Engineer: The target is an SHSP domain-containing protein from Acidobacteriota: MAFARWDPIRDLLAIQQRLAQFAPGPTGWVPPVDLHETAEQYILIAEVPGLQRDDLEIRLHDGHLVLSGVRREPPVACEQYHRIERGHGSFSRTFHLPLPVDADRIVADLRDGVLTISCPKSDSVSRRIQVK

The starting antibody Fv, numbered sequentially along each chain, is: VH: DVQLQESGPSLVKPSQTLSLTCSVTGDSITRGYWSWIRKFPGNRLEYMGYVNYSGGTSYNPSLKSRISITRDTSKNQYYLDLNSVTTEDTATYYCANTNNGYWGQGTLVTVSA VL: DIVLTQSPATLSVTPGNSVSLSCRASQSVLIVLHWYQQKSHESPRLLIKYADALMSGIPSRFSGSGSGTDFTLSINSVETEDFGMYFCQQSNIYGTTFGGGTKLEIK

Predicted complex (target, then binder):
């Protein structure tokens, strides 16, 4: 077991996420999300088909990026169904950002049902501190 | 003051490995991202890759089979190895921390028989 | 790969006049677009980060604007020390790329 690089909490969360995807229905939906890090930013990419900007909320709190929103139930009047596989309801996803980000420069783009959040890293930190 | 300084050979024969060292003073390479960038004749810049604060690396896909970037935190140095060079690898090689705008002076490496 | 196209390739200007340099990305980079100056025999100098954030020690005659795919570096009242090469740079999940550069030269 690679102790420093293996994280059992991460593995459990991944299993939980997969299990949620196999239990579709009115109890909830969770968007698939990738979080990437480059030298200059964190990039979050979320698949949120059919959601509008007003359905989504992005917050930064204590170094955690919080993506939340609602996938509304379709306004259909049909009383009969043959198959229902689409989930709906409120969701919230939280992502730890290990390095500080510049909150004033976080931007998000929603295009073709894909949300991209750019979180530029802060300019501070790499300073030598003299010991007196 | 943060300073980066490239060192290594200025002439390398085709098919050999180009090896360069970046010596960093005034900051620790255990913080941030530490890159190699090269400038070809004709002023084209190419980002080669980085090693980051945790020792993680990322490489330009066009170089991925030939490039290795490593570090020695006890010496505060990081390194470029580029295998199987050709004359098209002739360039000025820079080490850099681009997020903070720190660049070395650059070292011209010529690949020639 | 995101291609950054800079135009014009060469820009001749009389000192005291103002200029604008263009960088166009093949797809959106949101605001993560940076500008560098490189004079002959010198290392690149970072001028502007994130489209419009002027770096410390860079003269206020430099400014940047744009988002998405179209970005501009503006130099008000060009001085003789401003001549040289200018590059734009972006980083995304597919990698880091540079533009081909604009040479700013004396008219």
């Amino acid at each position: 077991m690679a102790f420093a690089r293996w994280d059992p909490i991460r593995d459990l969360l991944a299993i939980q996420q997969r299990l949620a995807q196999f239990a579709p229905g009115p109890t909830g939906w969770v968007p698939p999300v990738d979080l990437h890090e480059t030298a200059e930013q964190y990039i979050l990419i979320a698949e949120v088909p059919g959601l509008q900007r007003d359905d989504l909320e992005i917050r930064l709190h204590d170094g955690h990026l919080v993506l939340s929103g609602v996938r509304r139930e379709p306004p259909v009047a049909c009383e009969q169904y043959h198959r229902i596989e689409r989930g709906h309801g409120s969701f919230s996803r939280t992502f730890h950002l290990p390095l500080p980000v510049d909150a004033d420069r976080i931007v998000a783009d929603l295009r073709d049902g894909v949300l991209t959040i750019s979180c530029p890293k802060s300019d501070s930190v790499s300073r030598r501190i003299q010991v007196k | 003051d943060v300073q980066l300084q490239e060192s290594g050979p200025s002439l390398v024969k085709p098919s050999q490995t180009l090896s360069l060292t970046c010596s960093v003073t005034g900051d620790s390479i255990t913080r941030g991202y530490w890159s190699w960038i090269r400038k070809f004749p004709g002023n084209r810049l190419e980002y080669m890759g980085y090693v980051n604060y945790s020792g993680g690396t990322s490489y330009n896909p066009s170089l991925k089979s030939r490039i290795s970037i490593t570090r020695d935190t006890s010496k505060n140095q990081y390194y470029l190895d580029l295998n199987s060079v050709t004359t098209e690898d002739t360039a000025t090689y820079y080490c850099a921390n681009t997020n903070n705008g720190y660049w070395g002076q650059g070292t011209l490496v010529t690949v020639s028989a | 790969d995101i291609v950054l196209t800079q135009s014009p390739a060469t820009l001749s200007v009389t000192p005291g006049n103002s200029v604008s340099l263009s960088c166009r990305a093949s797809q959106s980079v949101l605001i993560v677009l940076h500008w560098y100056q490189q004079k002959s025999h010198e290392s690149p100098r970072l001028l502007i980060k994130y489209a419009d954030a002027l770096m410390s020690g860079i003269p206020s005659r430099f400014s940047g604007s744009g988002s998405g795919t179209d970005f501009t570096l503006s130099i008000n009242s060009v001085e003789t020390e401003d001549f040289g090469m200018y590059f734009c740079q972006q980083s995304n999940i597919y990698g880091t790329t540079f533009g081909g550069g604009t040479k700013l030269e004396i008219k």

Analyst: All structures and binding outcomes here are predicted rather than measured.

Engineer: How would binding shift if the antibody took on heavy G26S/light S91F?

Analyst: It would likely weaken. Light S91 in CDR-L3 hydrogen-bonds to target E40 and, through its backbone, to target Q41. Phenylalanine adds bulk and has no hydroxyl for the glutamate, which may explain the loss. However, the mutant cannot be placed reliably, and heavy G26S could contribute even though the glycine has no stable contact.

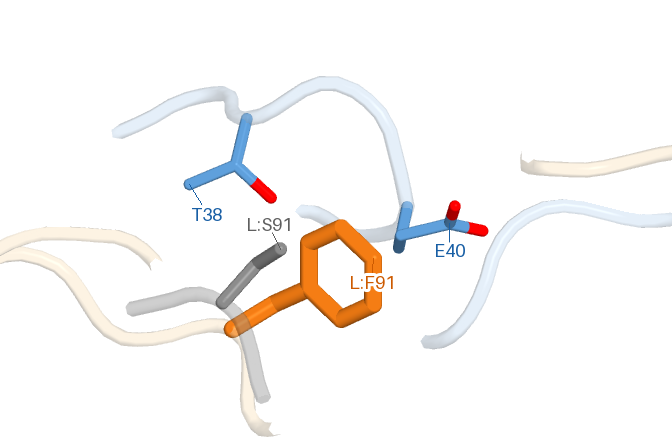
Light S91F is shown with the old side chain gray, the new one orange, and target T38 and E40 blue. Dashes in these pictures mark polar contacts in a single prediction; the text follows the consensus of the predictions, so the two can differ.

Engineer: True or false: light I31Q/A53E binds less tightly than the incumbent, our best design so far.

Analyst: True, it is predicted to bind less tightly. Light I31 in CDR-L1 rests against target R105 and V107, while light A53 in CDR-L2 only grazes that arginine. Glutamate might seem a natural partner for it, but no dependable structure supports a salt bridge. Making light 31 polar may cost hydrophobic contact.

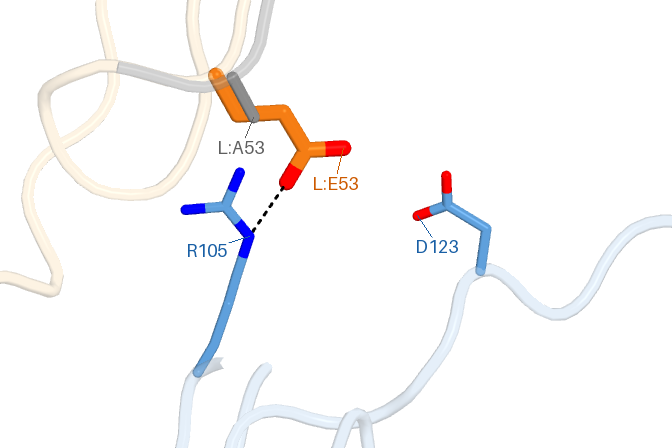
Light A53E is shown with target R105 and D123.

Engineer: Would heavy G26F/R31Y bind better or worse than the incumbent?

Analyst: Neither; the prediction is about the same. In CDR-H1, heavy 26 has no lasting contact before or after, and heavy 31 gives up only a faint touch on target S126. Heavy Y53 also stops packing against target E37, at no evident net cost. Both mutated positions appear peripheral, and the starting design stays.

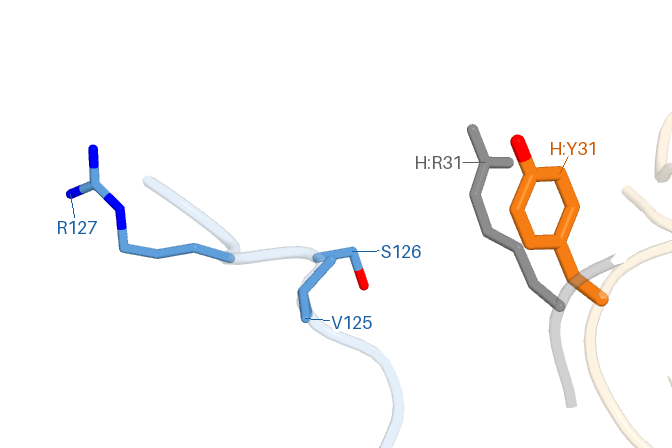
Heavy R31Y is shown with target V125, S126 and R127.

Engineer: How does light I31N/V32F compare with the incumbent in affinity?

Analyst: It is predicted to fall far short. Light I31 lies against target R105 and V107, and light V32 against target Q41. This step makes one polar and enlarges its neighbor, plausibly upsetting the fit of CDR-L1, but the new arrangement is too uncertain to read.

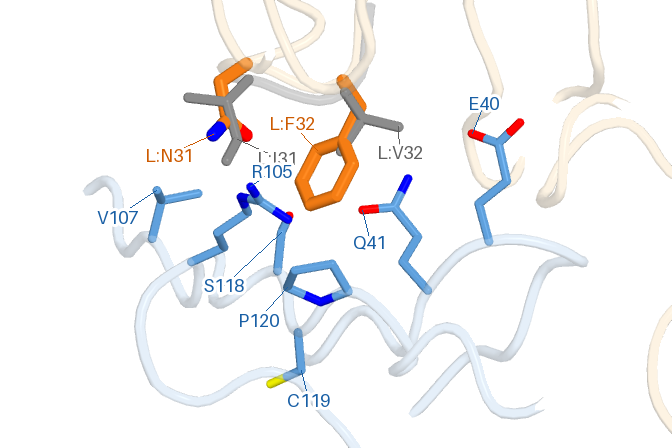
Light I31N/V32F is shown with target Q41, R105, V107 and P120.

Engineer: Assume light I31Y/A53D is introduced. Is binding predicted to drop?

Analyst: Yes, it is predicted to drop. Tyrosine could in principle cover target R105 and V107 as the isoleucine does, and aspartate could attract the arginine, but no trustworthy placement emerges. Both acids tried at light 53 accompany a loss, though each comes with a light 31 mutation, so the cause is unresolved.

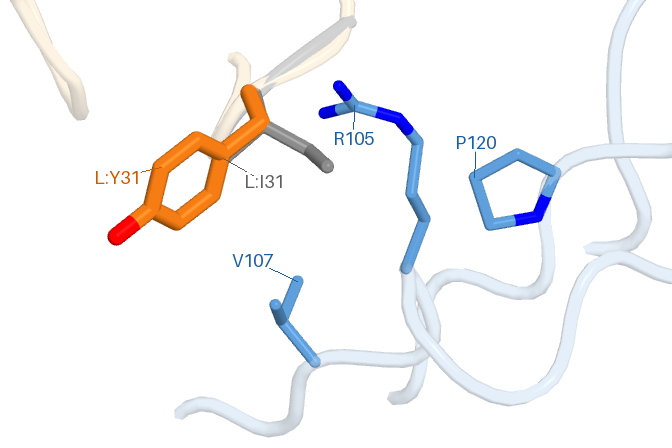
Light I31Y is shown with target R105, V107 and P120.

Engineer: How does light I31Q/V32F change affinity?

Analyst: It is expected to lower it sharply. What becomes of the old contacts with target R105, V107 and Q41 is unclear, because the complex is poorly defined. Glutamine is longer than asparagine, yet either amide paired with light F32 fares badly in this antibody.

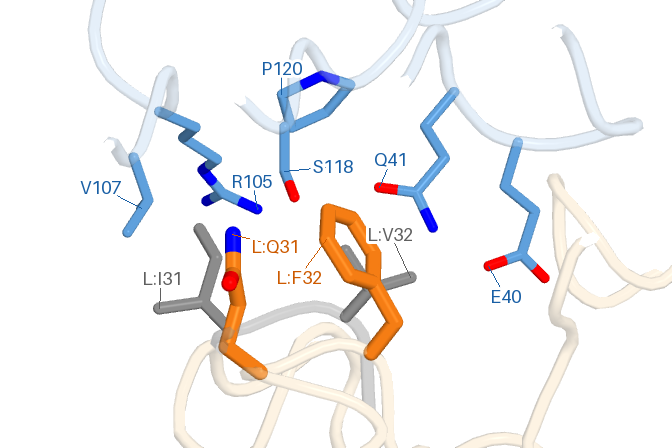
Light I31Q/V32F is shown with target Q41, R105, V107 and S118.

Engineer: How would binding shift with light L30Q/S91K?

Analyst: It would likely weaken a great deal. Light L30 sits against target D109, and light S91 bonds to target E40. Lysine offers that glutamate an opposite charge, but may be too long for the serine's place. With no reliable geometry and a second mutation present, that is only an inference. The starting design remains the incumbent.

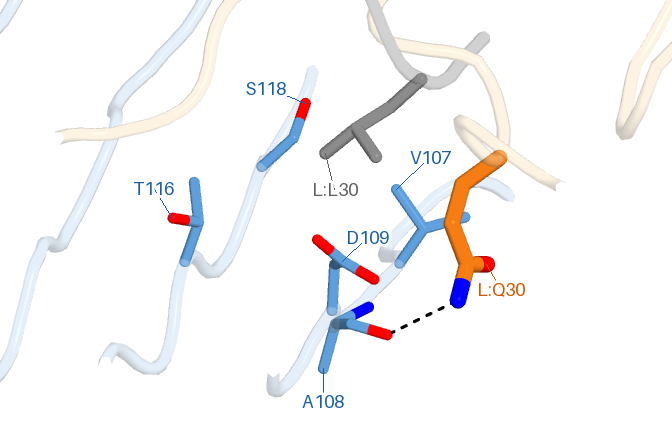
Light L30Q is shown with target V107, D109, T116 and S118.

Engineer: True or false: heavy N99R/N100R binds less tightly than the incumbent.

Analyst: False; predicted binding is roughly equal. In CDR-H3, heavy N99 skims target A39, E40 and S122, whereas arginine lies along target E40 and K121 and hydrogen-bonds to the backbone of target S122. Heavy 100 trades a glancing contact with target D123 for one with S124, and heavy Y53 loses target L99. The gains and losses may cancel, and neither mutation is kept.

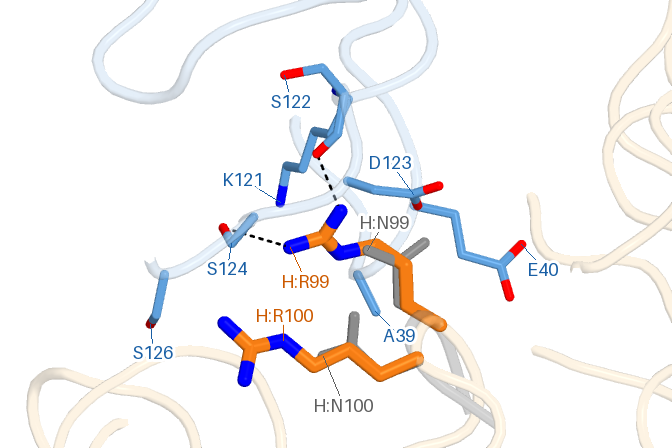
Heavy N99R/N100R is shown with target E40, K121, S122, D123 and S124.

Engineer: Would heavy N99L/light Q89Y bind better or worse than the incumbent?

Analyst: Better, by prediction, so both mutations carry forward. Leucine turns the marginal contacts of heavy N99 into packing against target E40 and K121, whose side chains have nonpolar stretches below their charged tips. Light Y89 keeps the glutamine's hydrogen bond to target E40 and adds packing there, although light H34 loses its own bond to that residue. A snugger enclosure of the glutamate may explain the gain, but the credit belongs to the pair.

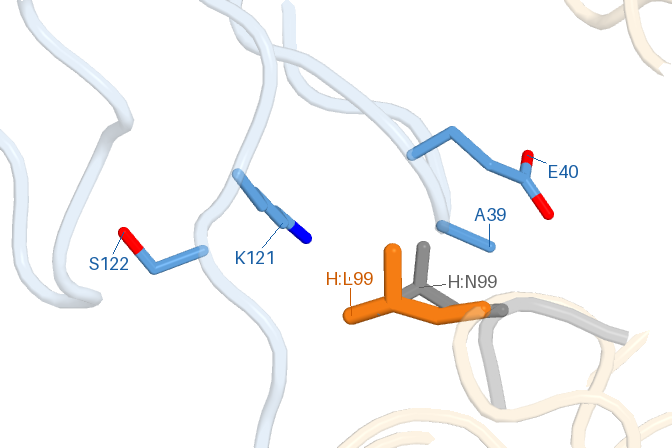
Heavy N99L is shown with target A39, E40, K121 and S122.

Engineer: How does light I31Y/V32F compare with this new incumbent?

Analyst: Its predicted affinity falls far short. Two rings replace the compact, branched side chains that meet target R105, V107 and Q41. They may be hard to accommodate in this particular design, but there is no credible bound arrangement to show why.

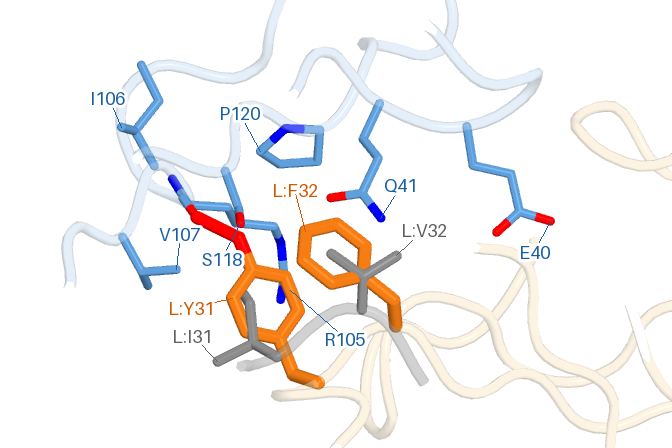
Light I31Y/V32F is shown with target Q41, R105, V107 and P120.

Engineer: Assume light I31V/S91N is introduced. Is binding predicted to drop?

Analyst: Yes, it is predicted to drop. The shorter light V31 holds target V107 but loses R105, and light L30 loses target D109. Light N91 preserves the serine's current bonds to target T38 and Q41, but exchanges its bond to the target E40 side chain for packing there and bonds to the backbone of target A39 and E40. Light H34 regains its bond to that glutamate. The added hydrogen bonds apparently fail to repay what is lost.

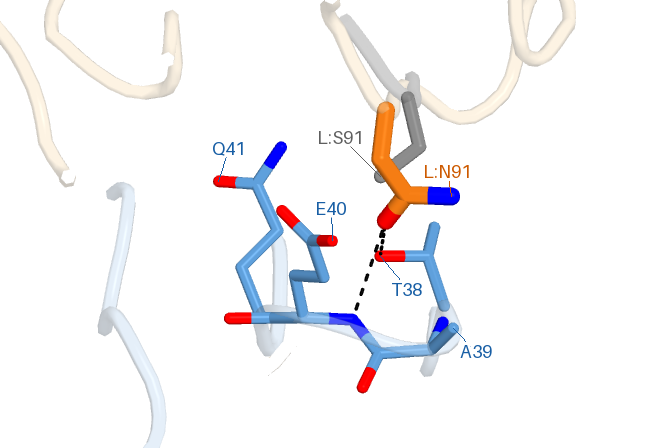
Light S91N is shown with target T38, A39, E40 and Q41.

Engineer: How does heavy Y33V/light L30F change affinity?

Analyst: It is predicted to raise it, and this becomes the incumbent. Heavy Y33 hydrogen-bonds to target E37 and covers E37 through A39, while valine touches only A39. In exchange, heavy N52 bonds to target E37, and heavy Y50 bonds to that residue's backbone and meets target T38. Removing the ring may let CDR-H2 approach.

Light F30 keeps the leucine's contacts with target V107 and S118 and swaps D109 for T116. Meanwhile heavy L99 lets go of target E40, and light I31 of target V107. Neither mutation is tested alone.

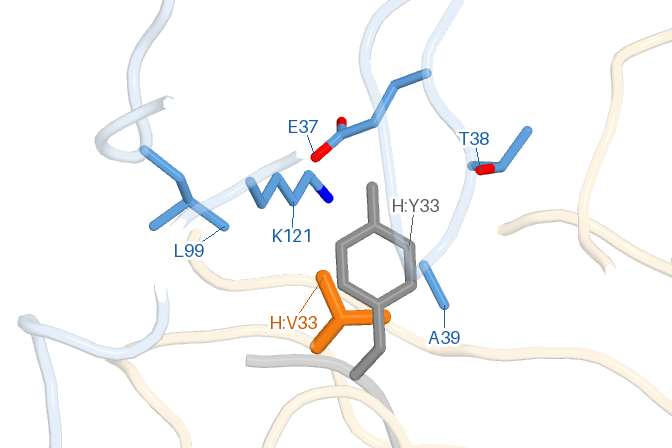
Heavy Y33V is shown with target E37, T38 and A39.

Engineer: How would binding shift if this incumbent took on light I31Y/V32F?

Analyst: It is predicted to strengthen, and both mutations are kept. Where light I31 touches only target R105, tyrosine covers R105 and V107 and hydrogen-bonds to the arginine's backbone. Light F32 retains target Q41 and extends to V107, S118 and P120, a largely nonpolar patch suited to a ring. Light I93 gains target I45, while light F30 leaves target T116 and S118.

The same pair fares far worse before heavy Y33V/light L30F, so its benefit depends on that background, perhaps through a change in how the loops sit.

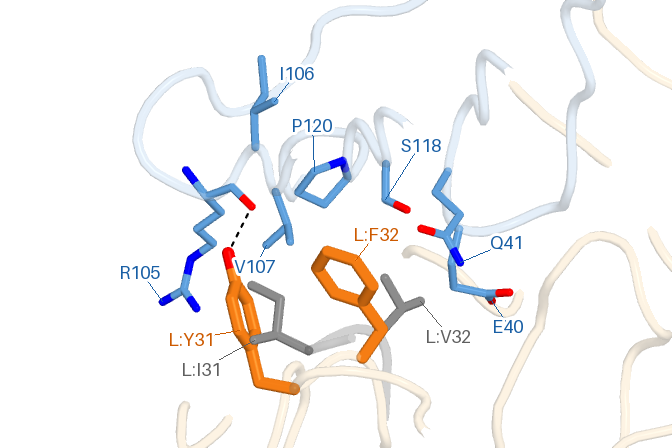
Light I31Y/V32F is shown with target Q41, R105, V107, S118 and P120.

Engineer: True or false: light F32W/Y50S binds less tightly than the incumbent.

Analyst: True, it is predicted to bind far less tightly. Light W32 keeps the phenylalanine's partners and adds a hydrogen bond to target Q41. But light Y50 in CDR-L2 presses against target R105 and P120 and bonds to the backbone of target K121, whereas serine merely brushes target R105 and R128. Light Y31 also loses target R105 and light F30 loses target V107, although heavy L99 and N100 pick up target D123. The missing tyrosine is a plausible cause, but the larger tryptophan could also displace its neighbors.

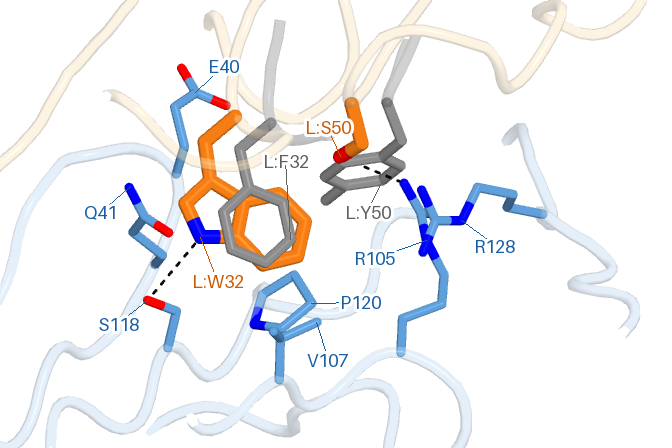
Light F32W/Y50S is shown with target Q41, R105, P120 and R128.

Engineer: Which design comes out best overall?

Analyst: The one carrying heavy Y33V/N99L and light L30F/I31Y/V32F/Q89Y. It is predicted to bind far better than the start, with moderate confidence in its interface. Its sequence is: VH: DVQLQESGPSLVKPSQTLSLTCSVTGDSITRGVWSWIRKFPGNRLEYMGYVNYSGGTSYNPSLKSRISITRDTSKNQYYLDLNSVTTEDTATYYCANTLNGYWGQGTLVTVSA VL: DIVLTQSPATLSVTPGNSVSLSCRASQSVFYFLHWYQQKSHESPRLLIKYADALMSGIPSRFSGSGSGTDFTLSINSVETEDFGMYFCYQSNIYGTTFGGGTKLEIK

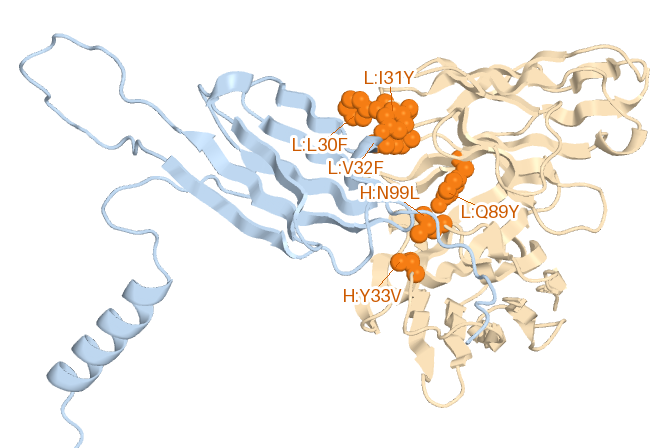
The final complex is shown with the target pale blue, the antibody pale orange, and side chains that differ from the start as orange spheres.

Engineer: What does this target want from a binder?

Analyst: The predictions favor neutral hydrogen-bond donors around target E40, supplied by light Y89, light S91 and heavy T98. They favor aromatics at light 30, 31, 32 and 50 over the target's R105, V107 and P120 surface, though the rings at light 31 and 32 help only once heavy V33 and light F30 are present.

Near target E37, they favor a small side chain at heavy 33, with heavy Y50, N52 and Y53 providing hydrogen bonds. Heavy L99 lies against target K121. Light I93 covers target H36, I43 and I45, and light K49 forms a salt bridge with target D123, though neither antibody position is varied.

The predictions argue against replacing light S91 with larger residues, putting amides at light 31 or acids at light 53, and shrinking light Y50. Each warning rests on paired mutations, and a rejected pair can merit another look once its surroundings change.